Q: A tyrosine on one of the target's helices lies amid the site, with lysines, a glutamate and leucines nearby. The target is the TPR repeat-containing protein associated with Hsp90 from Saccharomyces cerevisiae, and the binder is an antibody Fv.

Target: SQFEKQKEQGNSLFKQGLYREAVHCYDQLITAQPQNPVGYSNKAMALIKLGEYTQAIQMCQQGLRYTSTAEHVAIRSKLQYRLELAQGAVGSVQIPVVEVDELPEGYDRS

Starting antibody: VH: EVTLKESGPALVKPTQTLTLTCTFSGFSLSTPSIGVGWIRQPPGKALEWLANIDWNDEKYYNPSLKNRLTISKDTSKNQVVLTMTNMDPVDTATYYCARIRRRSFDVWGQGTMVTVSS VL: DIQMTQSPSSLSASVGDRVTITCLASEDIDIMLAWYQQKPGKAPKLLIYAADMLQSGVPSRFSGSGSGTDYTLTISSLQPEDFATYYCQQVYSASTTFGGGTKVEIK

A model of the two together, with the target as the first chain:
Amino acid sequence: SQFEKQKEQGNSLFKQGLYREAVHCYDQLITAQPQNPVGYSNKAMALIKLGEYTQAIQMCQQGLRYTSTAEHVAIRSKLQYRLELAQGAVGSVQIPVVEVDELPEGYDRS
Amino acid sequence: EVTLKESGPALVKPTQTLTLTCTFSGFSLSTPSIGVGWIRQPPGKALEWLANIDWNDEKYYNPSLKNRLTISKDTSKNQVVLTMTNMDPVDTATYYCARIRRRSFDVWGQGTMVTVSS
Amino acid sequence: DIQMTQSPSSLSASVGDRVTITCLASEDIDIMLAWYQQKPGKAPKLLIYAADMLQSGVPSRFSGSGSGTDYTLTISSLQPEDFATYYCQQVYSASTTFGGGTKVEIK
């Protein structure tokens, strides 16, 4: 499906270390299926890799809203862990190294 | 600076209850996703997880030992307490407490050796 | 209960060697894995969390990789201070478990 193709494109970018580009693909997943937790989970991990922990927390919290059924146990586990990764970084985070940030500050969609 | 220190008896007799206190500084158990856990290591053997307590007072125990373990915290004293009932010579080990961050033990105490012997 | 199998149980290597240690989980743990270093007489030290994320203050010669059930710790150029026992830990389950350890000895 188109959703699956966009997800695979984002995952390929993520594996290449192109995290800002991956976030863009994952935003398209969220736009296409706003109640599907997969887009939120994938975007959160890319944001964690970018050091954007506050935004990652927001994505995890939004995605967790859509994991209330038994069929969502695995994705709930992923979202909960990524929330904990991002929360564990907040408050102890050094100023991020700006030299690797290729995206403008305004790209935060949450 | 984050530090943790274990305190309690060095010698315990079989069947007695062990009480260990972890006193920490440099962080708060009120911070989301922060916790404290206990791990033991018999001489020359691998690490064995015992119990965790999280900021929201959720408690988790090693299933093989859960009938013997109780973990609690006193946030105002920066302490976590572990009790382990019915001690046996096989429980002789170094006992560590450690901070949980991102589900990992990112800072450890120095450990305290507990010998169970008559 | 998730079983963590480390291999090898011990190894000997020379300064400068590339060393790899593997950790196999009995079920998919979705990168929820940590690596620790323990020197004799000392408490363990966290090296890597989330399978591949280096803990602050840990030398860059240490790296982690893997997914699913198979995970690897790599030391790209072994140093004399890397003589230690290494442990993996799954944090997927609330009932977290450690591997049996890998003792690294310097030839």

How do they meet?

A: All structures here are predictions, and every effect on binding is computed from them rather than measured. HC and LC mark the antibody's heavy and light chains, each numbered sequentially, and residues without a chain label are the target's.

That tyrosine, Y81, lies against HC R103, LC M32 and LC A50, while L85 meets HC R102, LC Y49 and LC A50. HC R103 forms a salt bridge with E84, and LC D52 forms one with K49.

Q: What does LC A50L do in CDR-L2?

A: It scores below the starting design, which remains the template, the best design so far. The alanine rests on Y81 and L85, whereas the leucine lies against K49 and makes a backbone hydrogen bond to it. The antibody shifts, losing heavy-chain hydrogen bonds to Q87 and G88. There may be too little room beside Y81 and L85 for a leucine.

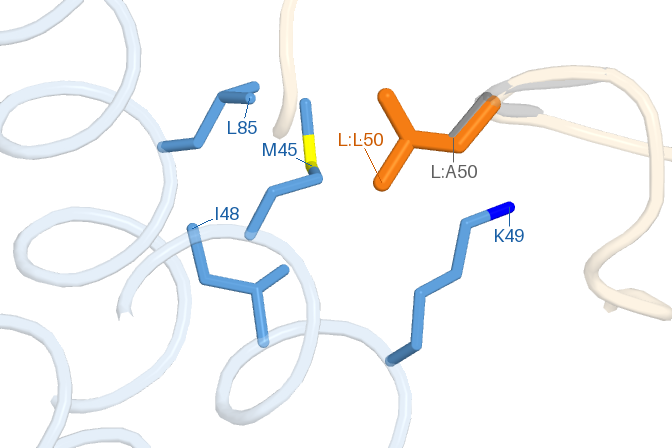
LC A50L near M45, I48, K49 and L85, with the old binder overlaid on the new pose, the old side chain gray, the new one orange and target residues blue. These views use one predicted model apiece and draw its polar contacts as dashes; some don't hold up in repeat predictions, and the text doesn't count them.

Q: What about HC P32F/S33G/W55Y with LC I31L?

A: This mutant is expected to enhance affinity and becomes the template. In CDR-H1, HC P32 only grazes Q87, but the phenylalanine lies against L83 and E84. HC G33 gives up the serine's hydrogen bond to Q87. HC Y55 in CDR-H2 just reaches Q80, where the tryptophan has no lasting partner. In CDR-L1, LC L31 settles on F14, replacing faint contacts with M45 and Y81.

As the pose moves, HC R103 trades its E84 salt bridge for hydrogen bonding to S77, and LC D30 pairs with K78. Added hydrophobic contact plausibly helps, but no single swap can take the credit.

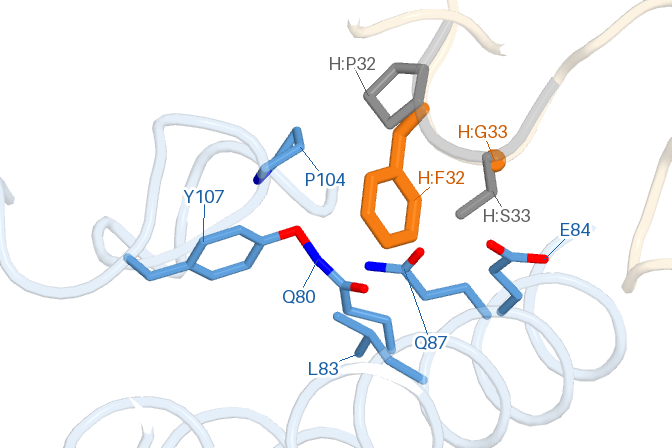
HC P32F/S33G near L83, E84 and Q87, with the old binder overlaid on the new pose.

Q: How does HC R102P with LC A94P fare?

A: It scores about level with the template, so neither swap is kept. In CDR-H3, HC R102 touches E84 and L85 and makes a backbone hydrogen bond to E84. Proline loses that bond but keeps both contacts and adds Y81. HC Y55 gains hydrogen bonds to Q80 and E84, while LC A50 leaves L85, so gains and losses may cancel. LC 94, in CDR-L3, has no stable contact either way.

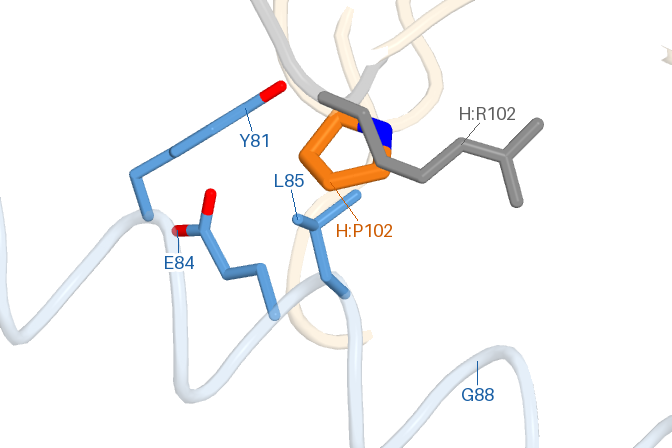
HC R102P beside Y81, E84, L85 and G88.

Q: And HC F32N/R103W with LC A50I/D52W?

A: That scores far below the template. No reliable pose emerges, so only the old contacts offer clues. The swaps remove the ring on L83 and E84, the arginine bonded to S77 and the acid paired with K49, and they add bulk beside L85. Any of these could contribute.

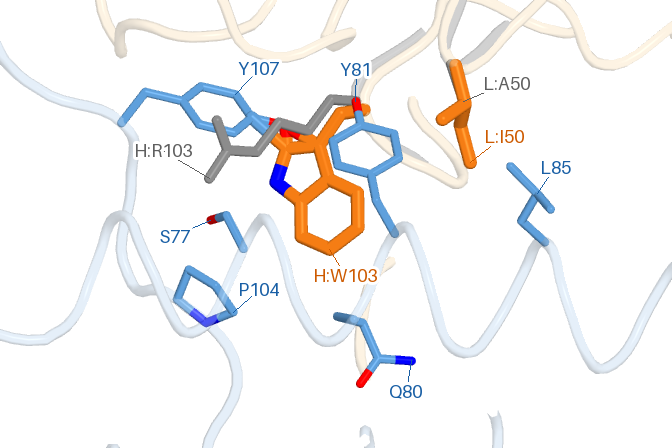
HC R103W and LC A50I with S77, Q80, Y81 and L85, the old binder superimposed on the new pose.

Q: What does HC R102P do alone?

A: It is expected to reduce affinity. The proline still meets E84 and L85, but the backbone hydrogen bond is gone and no contact with Y81 makes up for it. In the shifted pose, LC A50 loses L85, and HC F32 and HC D54 reach R109 in the target's tail. Comparison with the paired version suggests that this proline depends on the residue at LC 94.

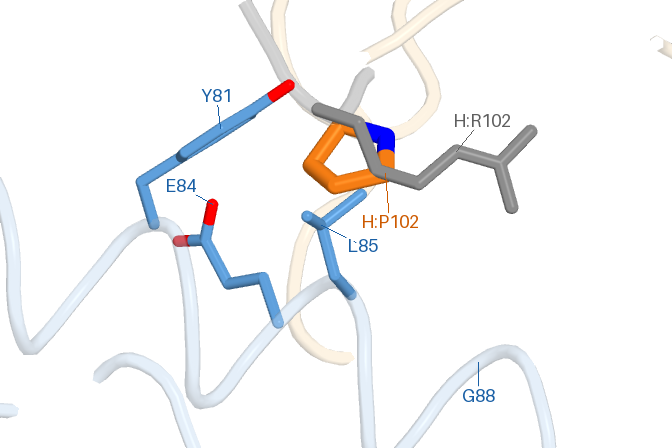
HC R102P with Y81, E84, L85 and G88 around it.

Q: What comes of HC F32S/Y55W?

A: The mutant scores below the template. HC S32 contacts L103 instead of L83 and E84, and HC W55 lies against Q80 and Y107, where the tyrosine only skims Q80. Neighboring heavy-chain residues also pick up the tail. These additions apparently fail to repay the lost helix contact, though the two swaps cannot be separated here.

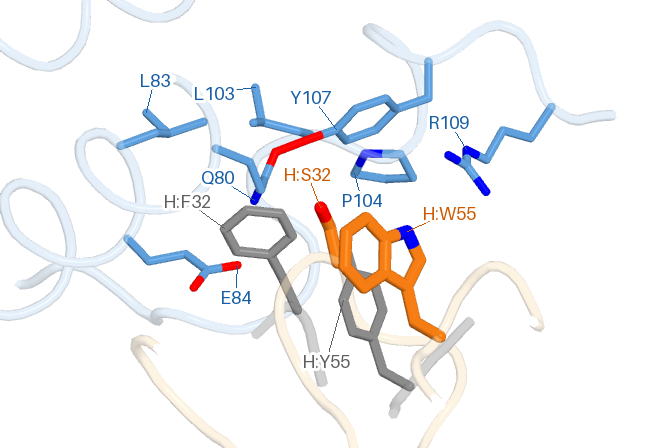
HC F32S/Y55W near Q80, L83, E84, L103 and Y107.

Q: And LC M53D, in CDR-L2?

A: Reduced affinity is expected. The methionine lightly touches I48, while the aspartate finds no lasting partner. The pose shifts, letting HC Y55 bond to Q80 and LC D28 pair with K15. The cost may come from placing a charge near a hydrophobic isoleucine.

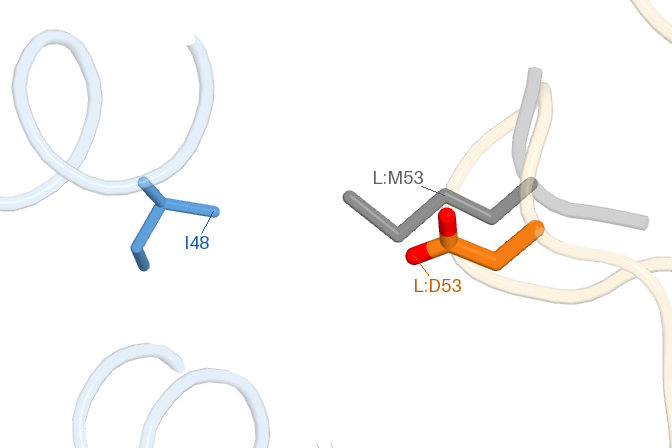
LC M53D next to I48.

Q: What happens with HC F32R?

A: It scores below the template. The arginine leaves L83 and E84 for a salt bridge with E102 in the tail. HC Y55 engages E105, but HC D54 also comes close to that like charge, and HC R102 no longer rests on E84 and L85. Repulsion and poorer helix contact probably outweigh the new bonds.

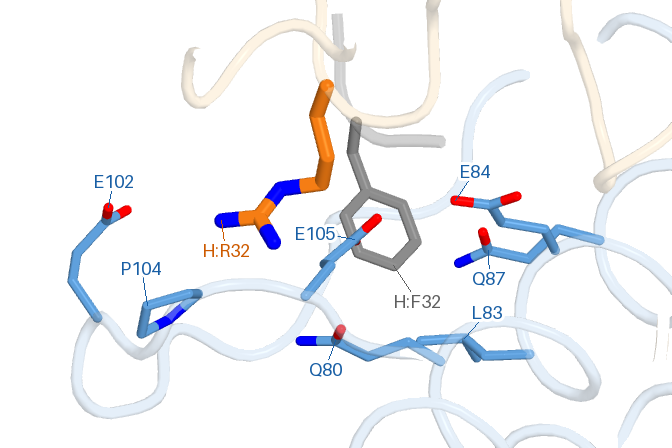
HC F32R among L83, E84, E102 and E105.

Q: How about HC R102M/R103H with LC L31M/D52Q?

A: This is expected to reduce affinity sharply, and the complex cannot be placed with confidence. In the template, these positions hold E84, L85, S77, Y81, F14 and K49. Histidine lacks arginine's reach and glutamine lacks aspartate's charge, which makes those swaps reasonable suspects, but neither is isolated.

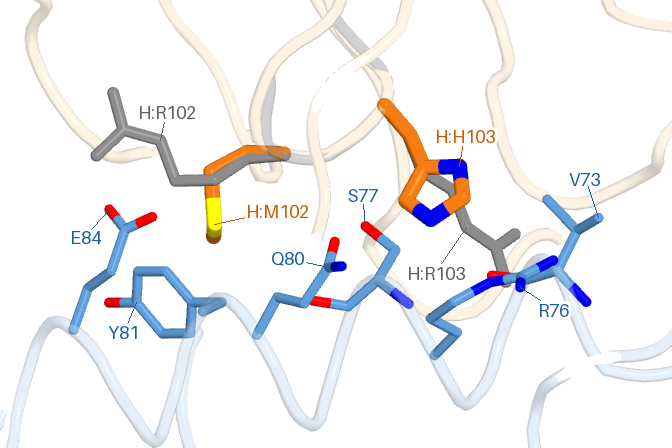
HC R102M/R103H near S77, Q80, Y81 and E84, with the old binder overlaid on the new pose.

Q: What about HC F32T/I100T with LC L31D/A94Y?

A: Expected affinity is about unchanged, and the template stays. HC T32 leaves L83 and E84 and only brushes the tail, while LC D31 keeps little of the leucine's hold on F14. In return, LC Y94 hydrogen bonds to S77, and the shifted pose pairs HC R99 with D101. HC 100, in CDR-H3, has no steady partner before or after. The exchange seems roughly even.

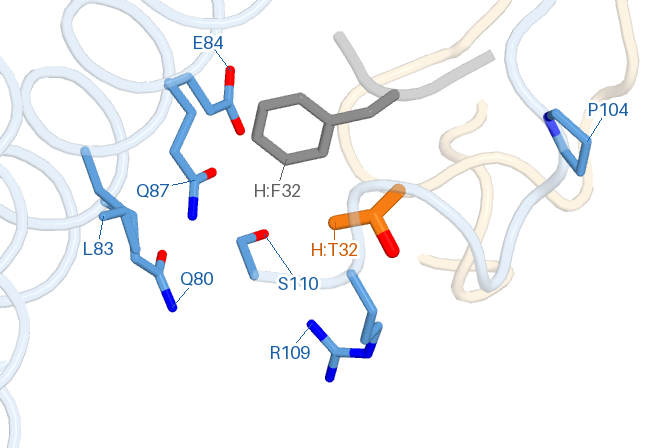
HC F32T with L83, E84, R109 and S110.

Q: And HC I100T with LC A94P?

A: The pair scores above the template and is carried forward. Neither position makes a lasting contact with the target before or after, so the contacts do not explain the gain. Proline restricts the backbone and threonine is more polar than isoleucine, so an effect on the shapes of CDR-L3 and CDR-H3 is conceivable.

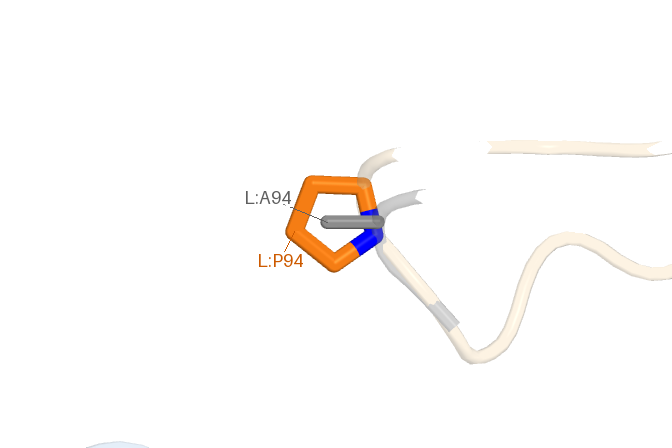
LC A94P, with no target residue near enough to draw.

Q: What does HC F32T do on this template?

A: It scores about the same and is not adopted. The phenylalanine lies against L83, E84 and Q87, whereas the threonine merely grazes Q80. The contacts do not show why this costs so little, but the ring appears dispensable in this setting.

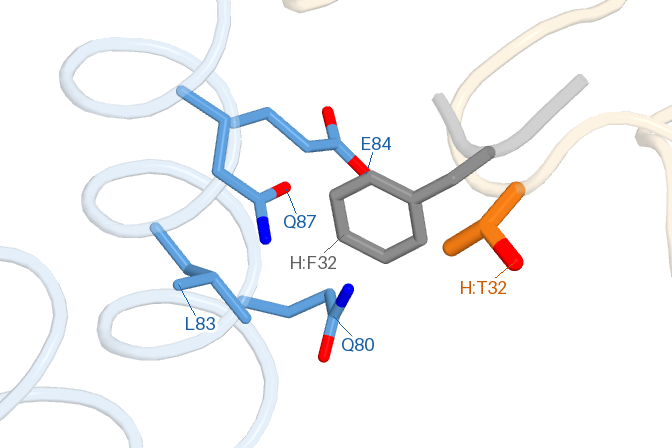
HC F32T beside Q80, L83, E84 and Q87.

Q: And HC R102P on the same template?

A: Here it is expected to enhance affinity, and the mutant becomes the template. In this background the arginine rests only on L85, with no backbone hydrogen bond to lose. Proline's compact ring fits against Y81, E84 and L85. HC Y55 gains hydrogen bonds to Q80 and E84, and LC M53 closes on I48, although LC A50 leaves L85. The swaps at HC 100 and LC 94 may set up the loops to accept it.

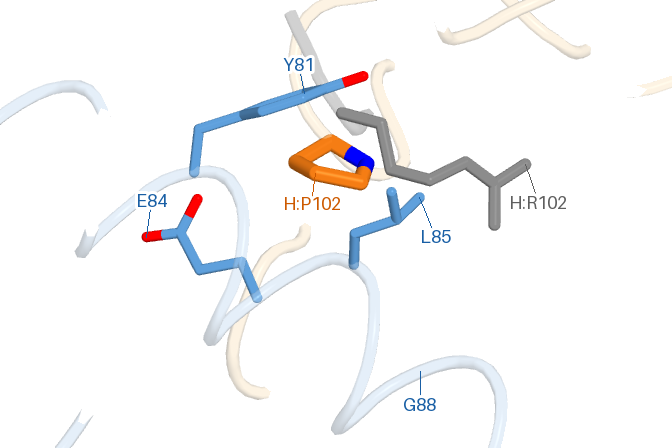
HC R102P alongside Y81, E84, L85 and G88.

Q: What is the effect of LC D30F/D52Q?

A: It scores far below the template, leaving no trustworthy pose. LC D30 forms salt bridges with K78 and R82, and LC D52 with K49. Both replacements are neutral, so lost charge pairing is a likely cause, though the share of each swap is unknown.

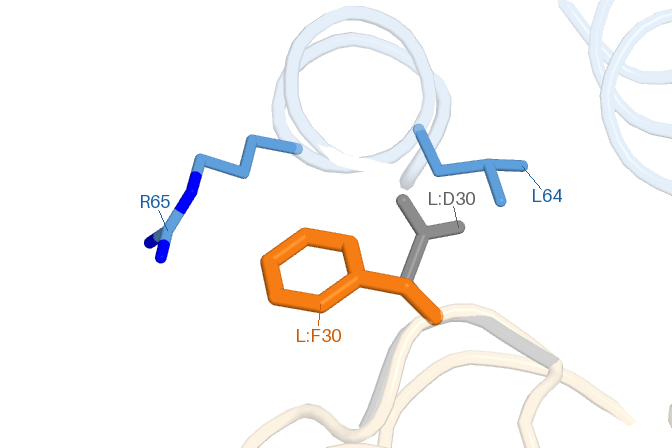
LC D30F with L64 and R65, the old binder superimposed on the new pose.

Q: How does HC R103H with LC Y92W do?

A: A large reduction in affinity is expected, and the placement becomes uncertain. HC R103 lies on Y81 and hydrogen bonds to both the side chain and backbone of S77, which histidine may be too short to do. LC Y92, in CDR-L3, only skims A74, S77 and K78, but a larger ring could crowd them. Either swap could be responsible.

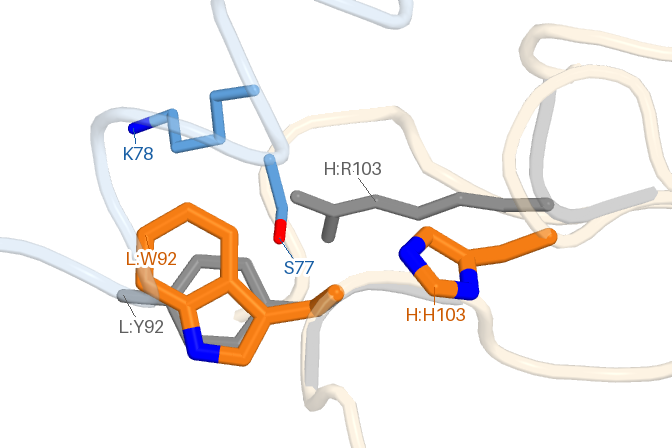
HC R103H and LC Y92W near S77 and K78, with the old binder overlaid on the new pose.

Q: And HC Y55N with LC D30K?

A: This mutant scores far below the template, with no dependable pose. Asparagine may fall short of Q80 and E84, the tyrosine's hydrogen-bond partners. Lysine at LC 30 puts a positive charge where an acid pairs with K78 and R82, so repulsion may contribute too.

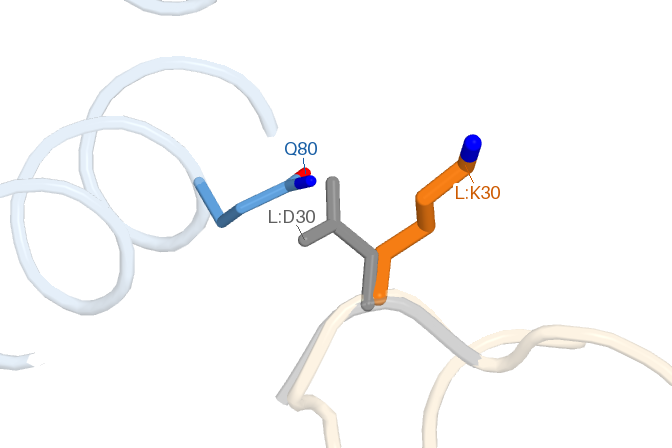
LC D30K with Q80, the old binder superimposed on the new pose.

Q: What about HC Y55W by itself?

A: It is expected to reduce affinity. Tryptophan still lies against E84 but loses the hydrogen bonds to Q80 and E84. This suggests that the tyrosine's hydroxyl, which can both donate and accept a hydrogen bond, matters more here than a larger ring.

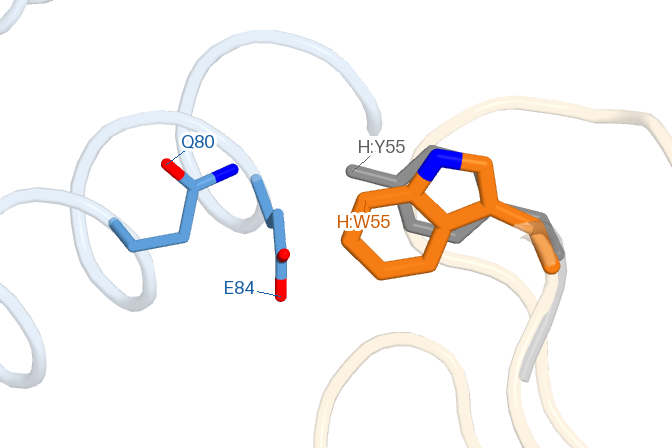
HC Y55W next to Q80 and E84.

Q: Which design comes out best overall?

A: The one carrying HC P32F/S33G/W55Y/I100T/R102P and LC I31L/A94P. It scores far above the start, and its interface is predicted with confidence.

Final antibody: VH: EVTLKESGPALVKPTQTLTLTCTFSGFSLSTFGIGVGWIRQPPGKALEWLANIDYNDEKYYNPSLKNRLTISKDTSKNQVVLTMTNMDPVDTATYYCARTRPRSFDVWGQGTMVTVSS VL: DIQMTQSPSSLSASVGDRVTITCLASEDIDLMLAWYQQKPGKAPKLLIYAADMLQSGVPSRFSGSGSGTDYTLTISSLQPEDFATYYCQQVYSPSTTFGGGTKVEIK

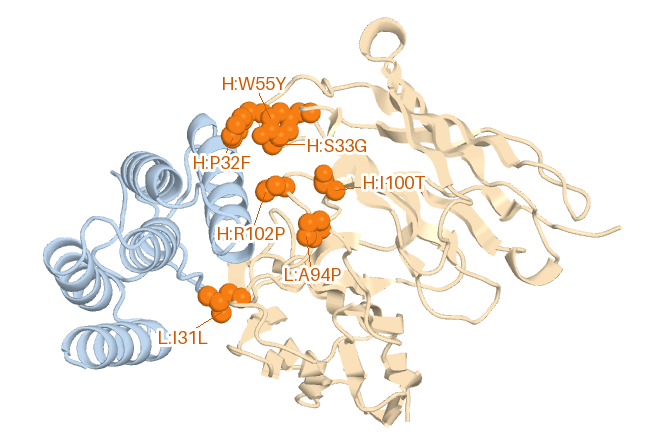
The whole final complex, with the target pale blue, the binder pale orange and side chains that differ from the start as orange spheres.

Q: So what does this target want from a binder?

A: The predictions favor close packing around Y81 and L85, supplied by HC P102, LC M32 and framework residue LC Y49. The proline helps only with HC T100 and LC P94 present. Polar partners surround this core: acids at LC 30 for K78 and R82 and at LC 52 for K49, a long arginine at HC 103 for S77, and a tyrosine at HC 55 for Q80 and E84. The case for the acids and the arginine rests on contacts and combined swaps.

At the edges, the favored design has hydrophobic side chains at LC 31 for F14 and LC 53 for I48, while HC 32 accepts phenylalanine or threonine. The predictions disfavor bulk at LC 50, aspartate at LC 53, arginine at HC 32, tryptophan at HC 55, and neutralizing or reversing the light-chain acids. Trading helix contacts for the target's tail brings no predicted gain.